Mutating a nanobody against a NusG-like domain

The target is a NusG-like N-terminal domain-containing protein from a Flavobacteriaceae bacterium.

Target sequence: MNWYAVRTKTKKEILAKDYYSTLGVEAYVPTYTTKRAWSDRIKKIKVSAIPGYLFFKLKKIDFDLVNLNPYTTNVVRTSSGKPAVIPHNEIDCLKKYLSGSEEANETFLTVDDVVTIGSGPFCSERGVIEKFIQNRALVLLKSLNIKLIVSASNLKLQKTA

Starting nanobody, numbered sequentially along the chain: QVQLVESGGGSVQAGGSLRLSCAASGSTISTYYMAWFRQAPGKGREGVAVIASTPYYADAVKGRFTISQDNAKNTLYLQMNSLKPEDTAMYYCAALPKGSKSSDSKDGWFFDYWGQGTQVTVSS

The two are predicted to dock like this:
Amino acid sequence: MNWYAVRTKTKKEILAKDYYSTLGVEAYVPTYTTKRAWSDRIKKIKVSAIPGYLFFKLKKIDFDLVNLNPYTTNVVRTSSGKPAVIPHNEIDCLKKYLSGSEEANETFLTVDDVVTIGSGPFCSERGVIEKFIQNRALVLLKSLNIKLIVSASNLKLQKTA
Amino acid sequence: QVQLVESGGGSVQAGGSLRLSCAASGSTISTYYMAWFRQAPGKGREGVAVIASTPYYADAVKGRFTISQDNAKNTLYLQMNSLKPEDTAMYYCAALPKGSKSSDSKDGWFFDYWGQGTQVTVSS
């Protein structure tokens, strides 16, 4: 069984995962829980930590399965054009990193800061903060061409000179 | 335009078996993704099985149900073994043209063509 990555329509990552779940296909969308005001109450919602991406686990890549899903667009490929295979340990590390995460504050980070990831599967990766979402930051990892939602406490400001 | 007619439903005791058939006309089913859905009373419609490059099954039916397709007979099948009361539902055959992926789908499941359904009732 291999993990593959699939691009999804923006903000449809969880719906894409749910579609596959109904077909008995193991799929994973890295998520975190956030609070959102709703009329006269606060509601917990799940948001994708890697916007526009889903991972699914198959014995062999199946492009028809991507075509069937109305929320997915295409398989992620390597530079050689072959479907990218994601190591199981990287998926497992991502699940552990996001599970039970608690925000620790007290960094003076701003949009456009160059940062490194302090721990987890993307540790030491460099990125640029694009925006803040509550106590998390959306970080573009240019070397991997992905956007990651990371707790501000897990970011280290890249020193200049 | 493909037309789909299900048959083979009925009443059976738990542990029994049924074989559903979906006869297609107006088009060859080899040009479609073919699937089975079901809907229990008071519940939403759910996927049961689909033929992509290989068959895929909902967790609730894995190992008990087998989807197959006979292109020569233009017919889709669902072999249902070890039936449980929870399998009681209206079963629908559905088709989606290969190469007709709607990127503008607004909600959920989107198959273009549906049969009228066949009732399966499993008594304990």

Every structure and binding effect here is a computed prediction, and nothing has been measured.

As a result of A52S+S53Y+D104F+D107E, predicted affinity falls far below that of the starting design, our first incumbent. In the binder's CDR2, Ala52 rests against target Asp64, and Ser53 hydrogen-bonds to target Asp62 and Asp64 through both backbone and side chain. The two CDR3 aspartates have no lasting contact. The variant cannot be placed reliably. Perhaps tyrosine is too bulky for the serine's niche, but we cannot separate the mutations.

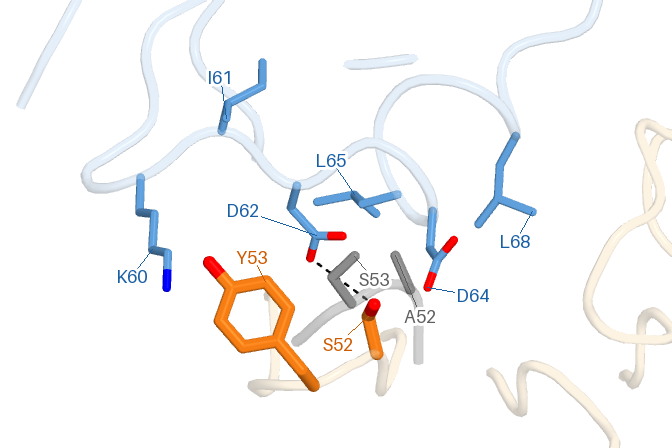
S53Y and A52S near target Asp62, Asp64, Leu65 and Leu68, with old side chains gray, new ones orange and target residues blue. Only one of the repeated predictions is pictured each time, with dashes for its possible hydrogen bonds; the text goes by what most predictions agree on, which may be fewer bonds.

With S105G+F110H, predicted binding improves relative to the incumbent. Neither CDR3 position engaged the target consistently before. Now Gly105 makes a backbone hydrogen bond to target Tyr71, while His110 lies against target Tyr19 and Pro70 and hydrogen-bonds to the backbone of target Leu68. Histidine keeps a flat ring and adds polar nitrogens, which plausibly suits a ring-lined patch with exposed backbone. Both mutations carry forward.

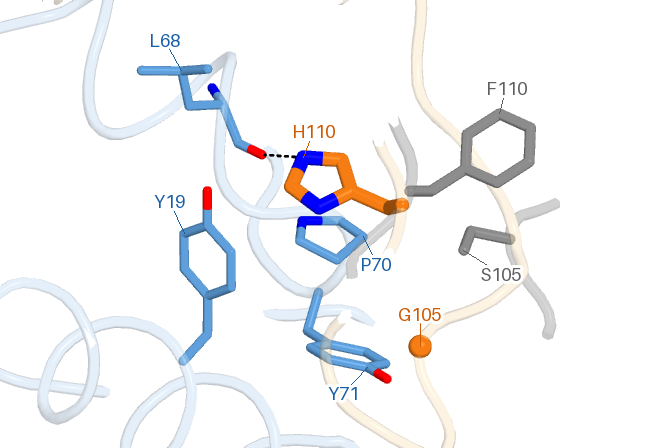
F110H and S105G with target Tyr19, Leu68, Pro70 and Tyr71.

Binding-wise, the P97R+S103K variant is predicted to be improved. Both CDR3 positions were free of the target; Arg97 remains so, and Lys103 only grazes target Pro70. The binder's Lys101 also settles against that proline. These small changes do not really explain the gain, but this variant becomes the incumbent.

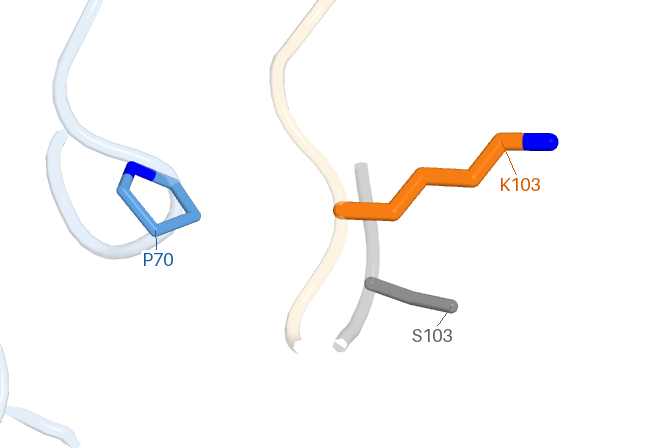
S103K beside target Pro70.

What D59S+L96E does, basically, is cut predicted binding sharply. In the incumbent, CDR2's Asp59 brushes target Gly24 and CDR3's Leu96 brushes target Leu68; the variant has no dependable binding mode. A glutamate near that greasy leucine could be costly, though such faint contacts leave the cause open. We keep the incumbent.

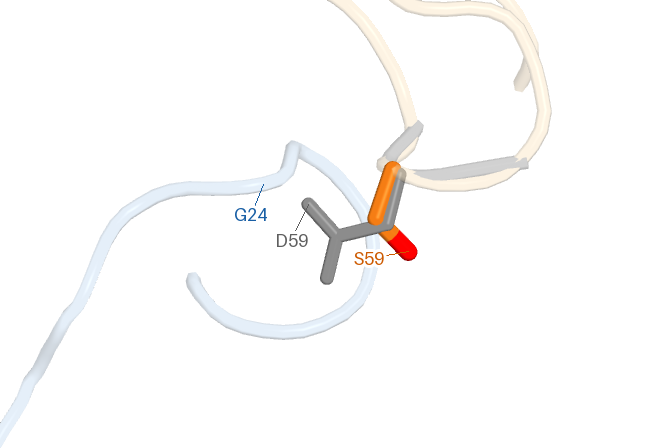
D59S near target Gly24, with the variant overlaid on the earlier pose.

The A52V+S53G+Y56W+S102N variant, set against the incumbent, is a far weaker binder in the prediction. Ser102 makes no regular contact, but the other positions sit in CDR2's close-fitting patch. Ala52 meets target Asp64 and Leu65, and Ser53 bonds to the target's aspartates. Tyr56 leans on target Val25, Leu58 and Leu65 while hydrogen-bonding to Asp62. No trustworthy complex emerges, possibly because glycine removes a hydroxyl while valine and tryptophan crowd the site. The incumbent stays.

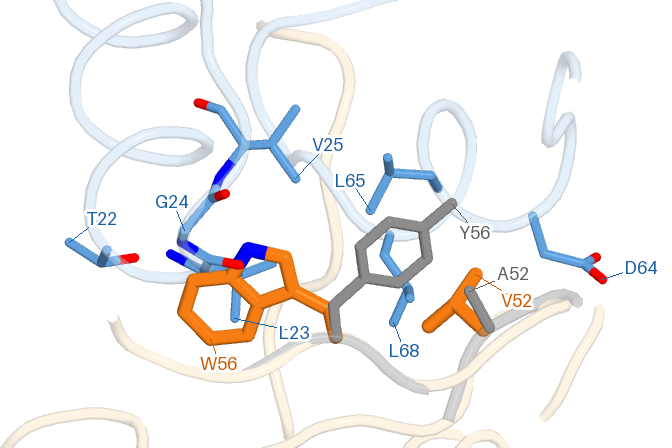
Y56W and A52V overlaid on the earlier pose, near target Leu23, Val25, Asp64 and Leu65.

Put V50Y+I51W+A58T+D104I in the binder, and modelled binding weakens greatly. Val50 had nestled against target Leu23 and Leu68, with Ile51 and Ala58 at the fringe of the site, and Asp104 had by now acquired a hydrogen bond to target Tyr71. The variant's position is uncertain. Large adjacent aromatics may overfill the space, and isoleucine cannot make aspartate's side-chain bond. We keep none of these.

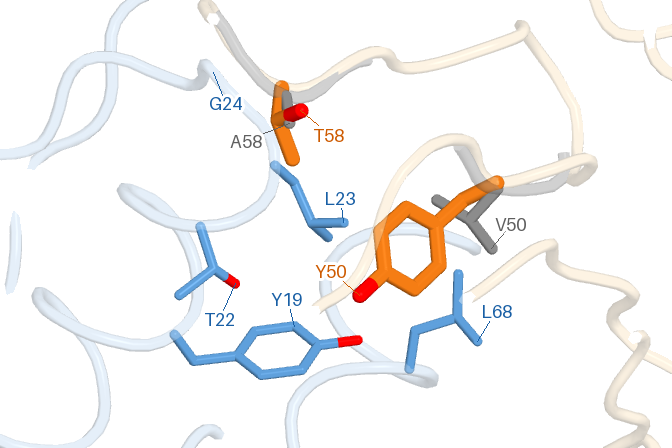
V50Y and A58T overlaid on the earlier pose, near target Thr22, Leu23, Gly24 and Leu68.

As a result of Y57N+K101N, computed affinity drops steeply. Tyr57 in CDR2 makes a backbone-to-backbone hydrogen bond with target Gly24. Lys101 in CDR3 bonds to the backbone of target Val66, Asn67, Asn69 and Thr72, the kind of carbonyl cluster that welcomes a charged amino group. Asparagine has neither the reach nor the charge, and the variant finds no convincing pose, though either mutation could be responsible. The incumbent stands.

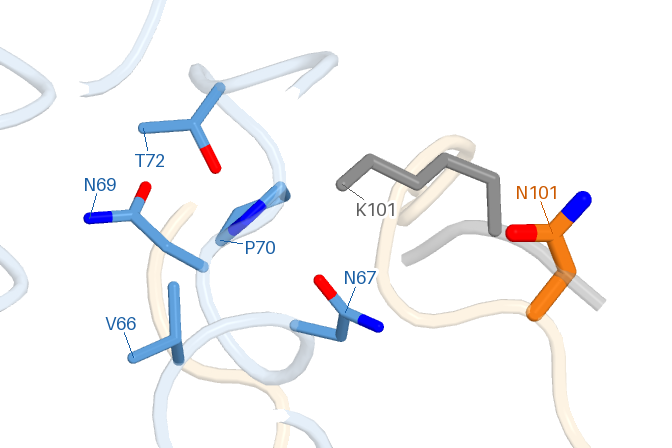
K101N with target Val66, Asn67, Asn69, Pro70 and Thr72.

With T54I+K101N+G108F+W109P, predicted binding improves on the incumbent. Asn101 gives up the lysine's contacts, but look at the binder's Lys103: it now bonds to the backbone of target Val66 and Asn67, as well as Asn69 and Thr72. So the site apparently wants a lysine, and more than one loop position can supply it. Phe108, where glycine made no contact, lies against target Tyr19 and makes a backbone hydrogen bond to target Tyr71. Ile54 loses threonine's backbone bond to target Asp62, and position 109 is off the target before and after. The credit belongs to the set, which becomes the incumbent.

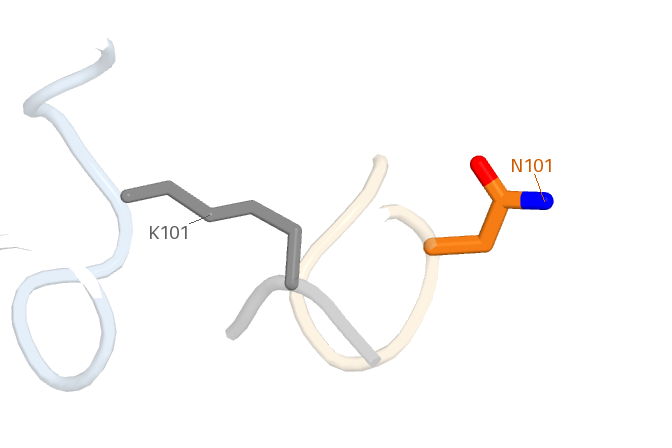
K101N, with the old binder overlaid on the new pose and no target residue close enough to draw.

Binding-wise, the S53Y+Y57R variant is predicted to be severely impaired. It alters both Ser53, which bridges target Asp62 and Asp64, and Tyr57, whose backbone pairs with target Gly24, and it cannot be docked with any certainty. Tyrosine has a hydroxyl too, but presumably holds it too far out to replace serine's. The incumbent remains.

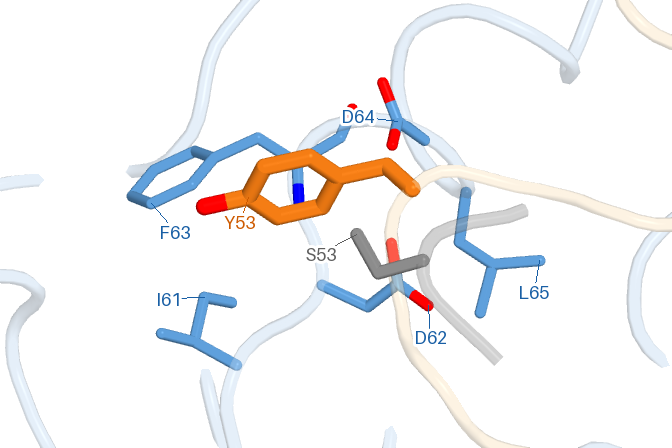
S53Y overlaid on the earlier pose, near target Asp62, Phe63, Asp64 and Leu65.

What Y33T+D107W does, basically, is reduce expected binding drastically. Tyr33 in CDR1 hydrogen-bonds to target Asp64 and Asn67 and covers Leu68; the short threonine merely skims that leucine. Trp107 still touches target Tyr71 but lacks Asp107's hydrogen bond to it. Elsewhere, binder Ser53 lets go of target Asp64, and binder Lys103 of target Val66, which suggests that the disturbance spreads. We set this variant aside.

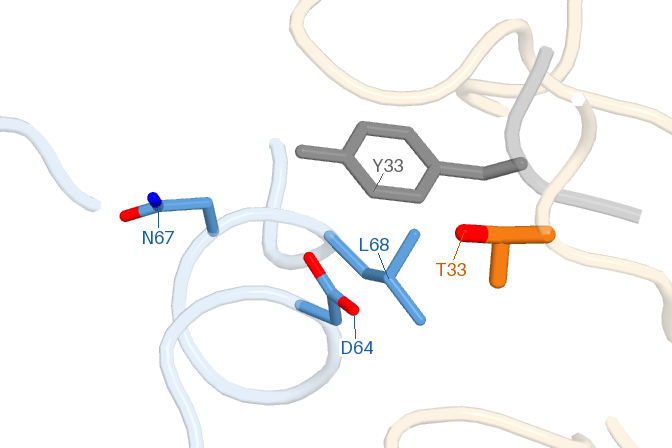
Y33T with target Asp64, Asn67 and Leu68.

The Y33N+H110Y variant, set against the incumbent, is predicted to bind much more weakly. Asn33 touches target Leu68 but bonds to neither Asp64 nor Asn67, so polarity alone seems insufficient. Tyr110 keeps target Pro70 while losing histidine's contact with Tyr19 and its bond to the Leu68 backbone. Binder Leu96 moves against that leucine, but Ser53 again releases target Asp64, and Phe108 loses its bond to target Tyr71. The incumbent is unchanged.

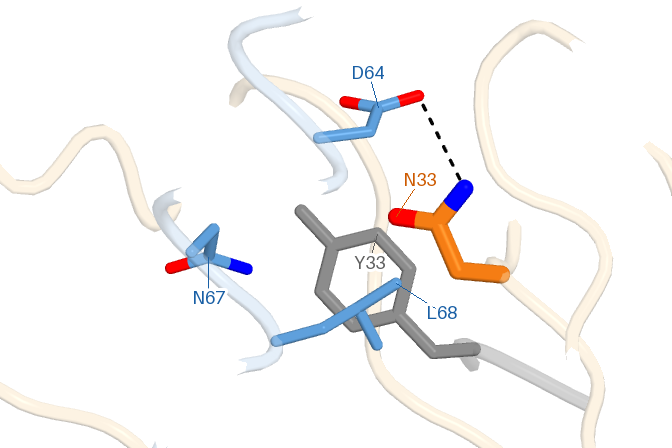
Y33N with target Asp64, Asn67 and Leu68.

Introduce S53D+Y56F+G105F+K106V, and predicted binding weakens dramatically. Gly105 and Lys106 had only glancing contacts, the first with target Lys9 and the second with target Pro70 and Tyr71. In CDR2, aspartate replaces the serine that bonded to the target's aspartates, inviting repulsion, and phenylalanine lacks the hydroxyl that Tyr56 offered target Asp62. Those are plausible reasons why no credible pose appears. Nothing carries forward.

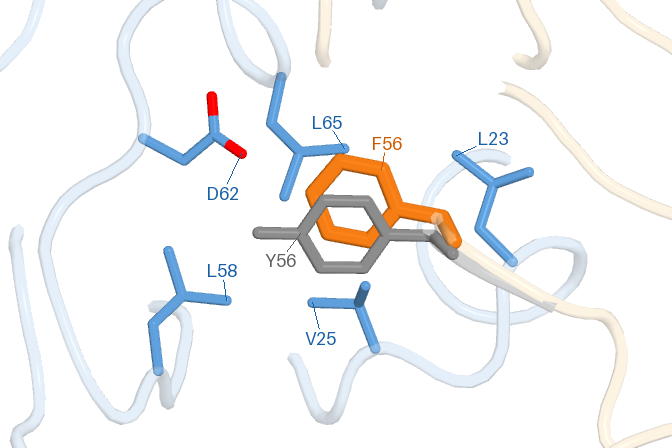
Y56F overlaid on the earlier pose, near target Leu23, Val25, Leu58, Asp62 and Leu65.

As a result of Y33M+A52T+D104S+F108Y, modelled affinity decreases greatly. Met33 preserves contact with target Asp64 and Leu68, but not tyrosine's hydrogen bonds. Thr52 leaves target Leu65 and bonds to target Asp62, while the neighboring Ser53 loses that aspartate, so the new bond looks like a trade. Tyr108 stays on target Tyr19 without the backbone bond to Tyr71, and Ser104 drops a faint contact with target Lys9. We stay with the incumbent.

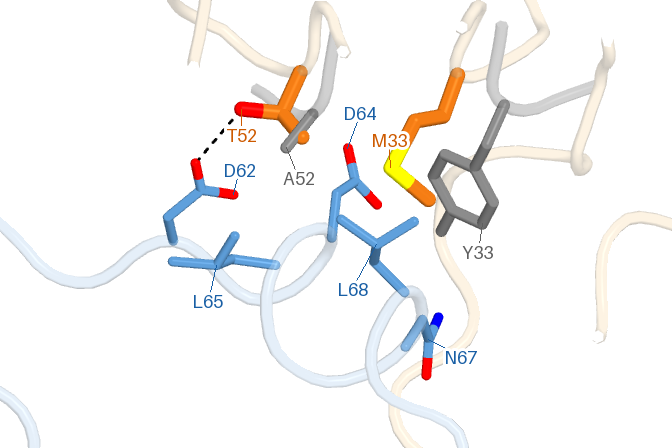
Y33M and A52T with target Asp62, Asp64, Leu65, Asn67 and Leu68.

With Y56H+F108Y, predicted binding deteriorates badly relative to the incumbent. His56 still bonds to target Asp62 and touches Leu65, but no longer reaches Val25 or Leu58. Tyr108 only skirts the target helix around Tyr19. The binder seems to shift: its Phe37 and Gly47 pick up target Leu23 and Thr22, and its Ile54 backbone bonds to Asp62. Meanwhile, binder Val50 loses both target leucines and Tyr33 its bond to target Asn67. The new contacts apparently do not compensate, and the incumbent stays.

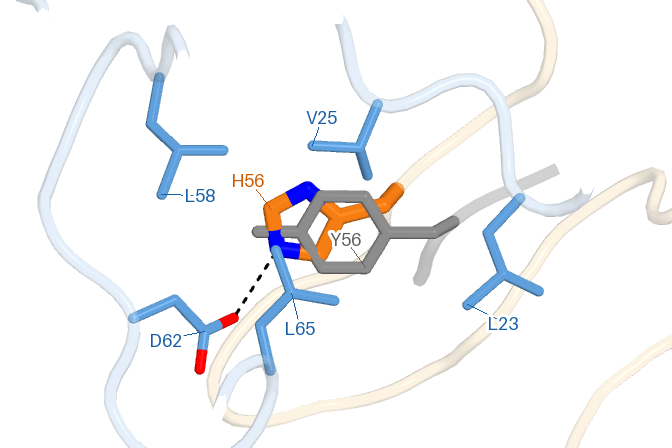
Y56H with target Leu23, Val25, Leu58, Asp62 and Leu65.

Binding-wise, the I54L+A58P variant is heavily impaired in the prediction. Both CDR2 positions were peripheral, Ile54 near target Asp62 and Ala58 near target Thr22, Leu23 and Gly24. Yet the variant has no well-defined placement. The contacts do not account for this, although proline might distort the backbone next to the binder's Tyr57. We retain the incumbent.

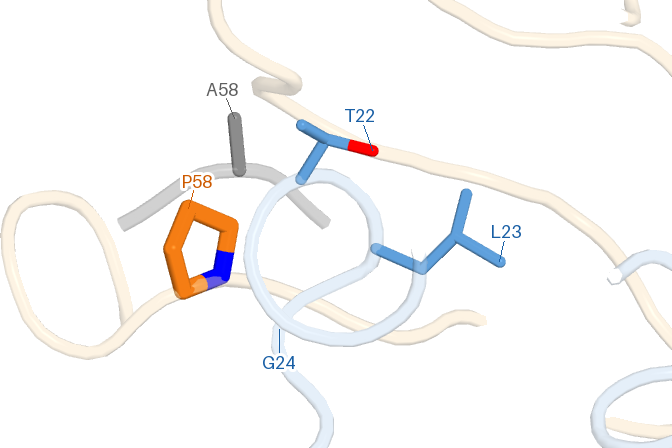
A58P beside target Thr22, Leu23 and Gly24.

What I54S+H110Y does, basically, is lower computed binding by a wide margin. Ser54 gains a backbone hydrogen bond to target Asp62, which isoleucine hardly touched. Tyr110 keeps both target Tyr19 and Pro70 this time, but again lacks the bond to the Leu68 backbone. Binder Asp107 and Phe108 also lose their bonds to target Tyr71. I would infer that histidine helps seat CDR3 in a way a larger ring does not. The incumbent holds its place.

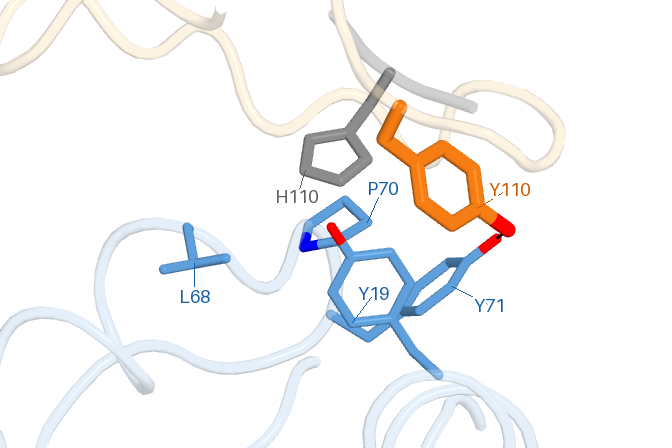
H110Y with target Tyr19, Leu68, Pro70 and Tyr71.

The Y56F+A58L variant, set against the incumbent, is expected to be a far weaker binder. Phenylalanine cannot make Tyr56's hydrogen bond to target Asp62, and leucine adds bulk where Ala58 just brushed target Thr22, Leu23 and Gly24. Either could explain why the complex cannot be modelled reliably. Neither mutation is kept.

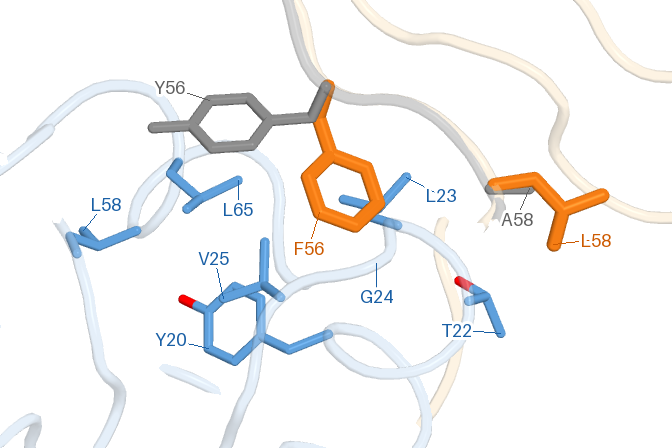
Y56F and A58L overlaid on the earlier pose, near target Thr22, Leu23, Gly24, Val25, Leu58 and Leu65.

Place S53N+Y56W+Y57D+F111M in the binder, and predicted binding weakens severely. Phe111 had only slight contact with target Leu68, but the CDR2 mutations alter the residues holding target Asp62, Asp64, Gly24 and the hydrophobic patch around Val25. No secure pose results. Asparagine and tryptophan can both donate hydrogen bonds, but probably not with the geometry of serine and tyrosine. The incumbent stays.

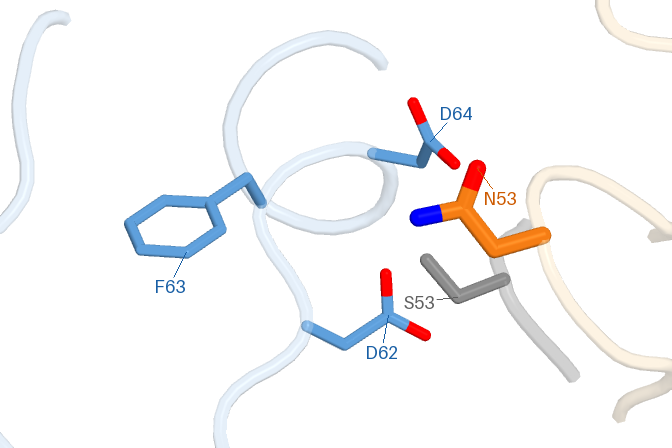
S53N overlaid on the earlier pose, near target Asp62, Phe63 and Asp64.

The best design overall therefore carries T54I+P97R+K101N+S103K+S105G+G108F+W109P+F110H. It is predicted to bind far better than the start, with a confidently modelled interface.

Final sequence: QVQLVESGGGSVQAGGSLRLSCAASGSTISTYYMAWFRQAPGKGREGVAVIASIPYYADAVKGRFTISQDNAKNTLYLQMNSLKPEDTAMYYCAALRKGSNSKDGKDFPHFDYWGQGTQVTVSS

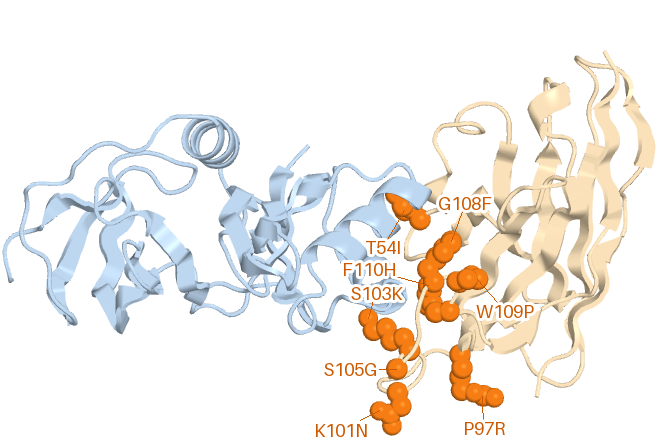
The whole final complex, target pale blue and binder pale orange, with side chains that differ from the start as orange spheres.

So what does this target want? Mutations always came in groups, so our reading of any one position is an inference. Around target Asp62 and Asp64, the predictions favor precisely placed hydroxyls: a small one from binder Ser53, and those of Tyr33 and Tyr56, whose rings also cover the target's nearby hydrophobic residues. They favor compact nonpolar side chains at binder Val50, Ala52 and Ala58, and keeping Tyr57, whose backbone pairs with target Gly24.

In CDR3, where most of the retained mutations lie, they favor a lysine reaching the target backbone from Val66 to Thr72, here Lys103. They also favor Phe108 and His110 against target Tyr19, with the histidine bonded to the Leu68 backbone, and Asp107 bonded to target Tyr71. The things to avoid, on these predictions, are extra bulk at the snug CDR2 positions, an acid facing the target's aspartates, tyrosine at binder position 108 or 110, and substitutes for Tyr33 or Tyr56 that offer only the hydrophobic contact or only the polarity.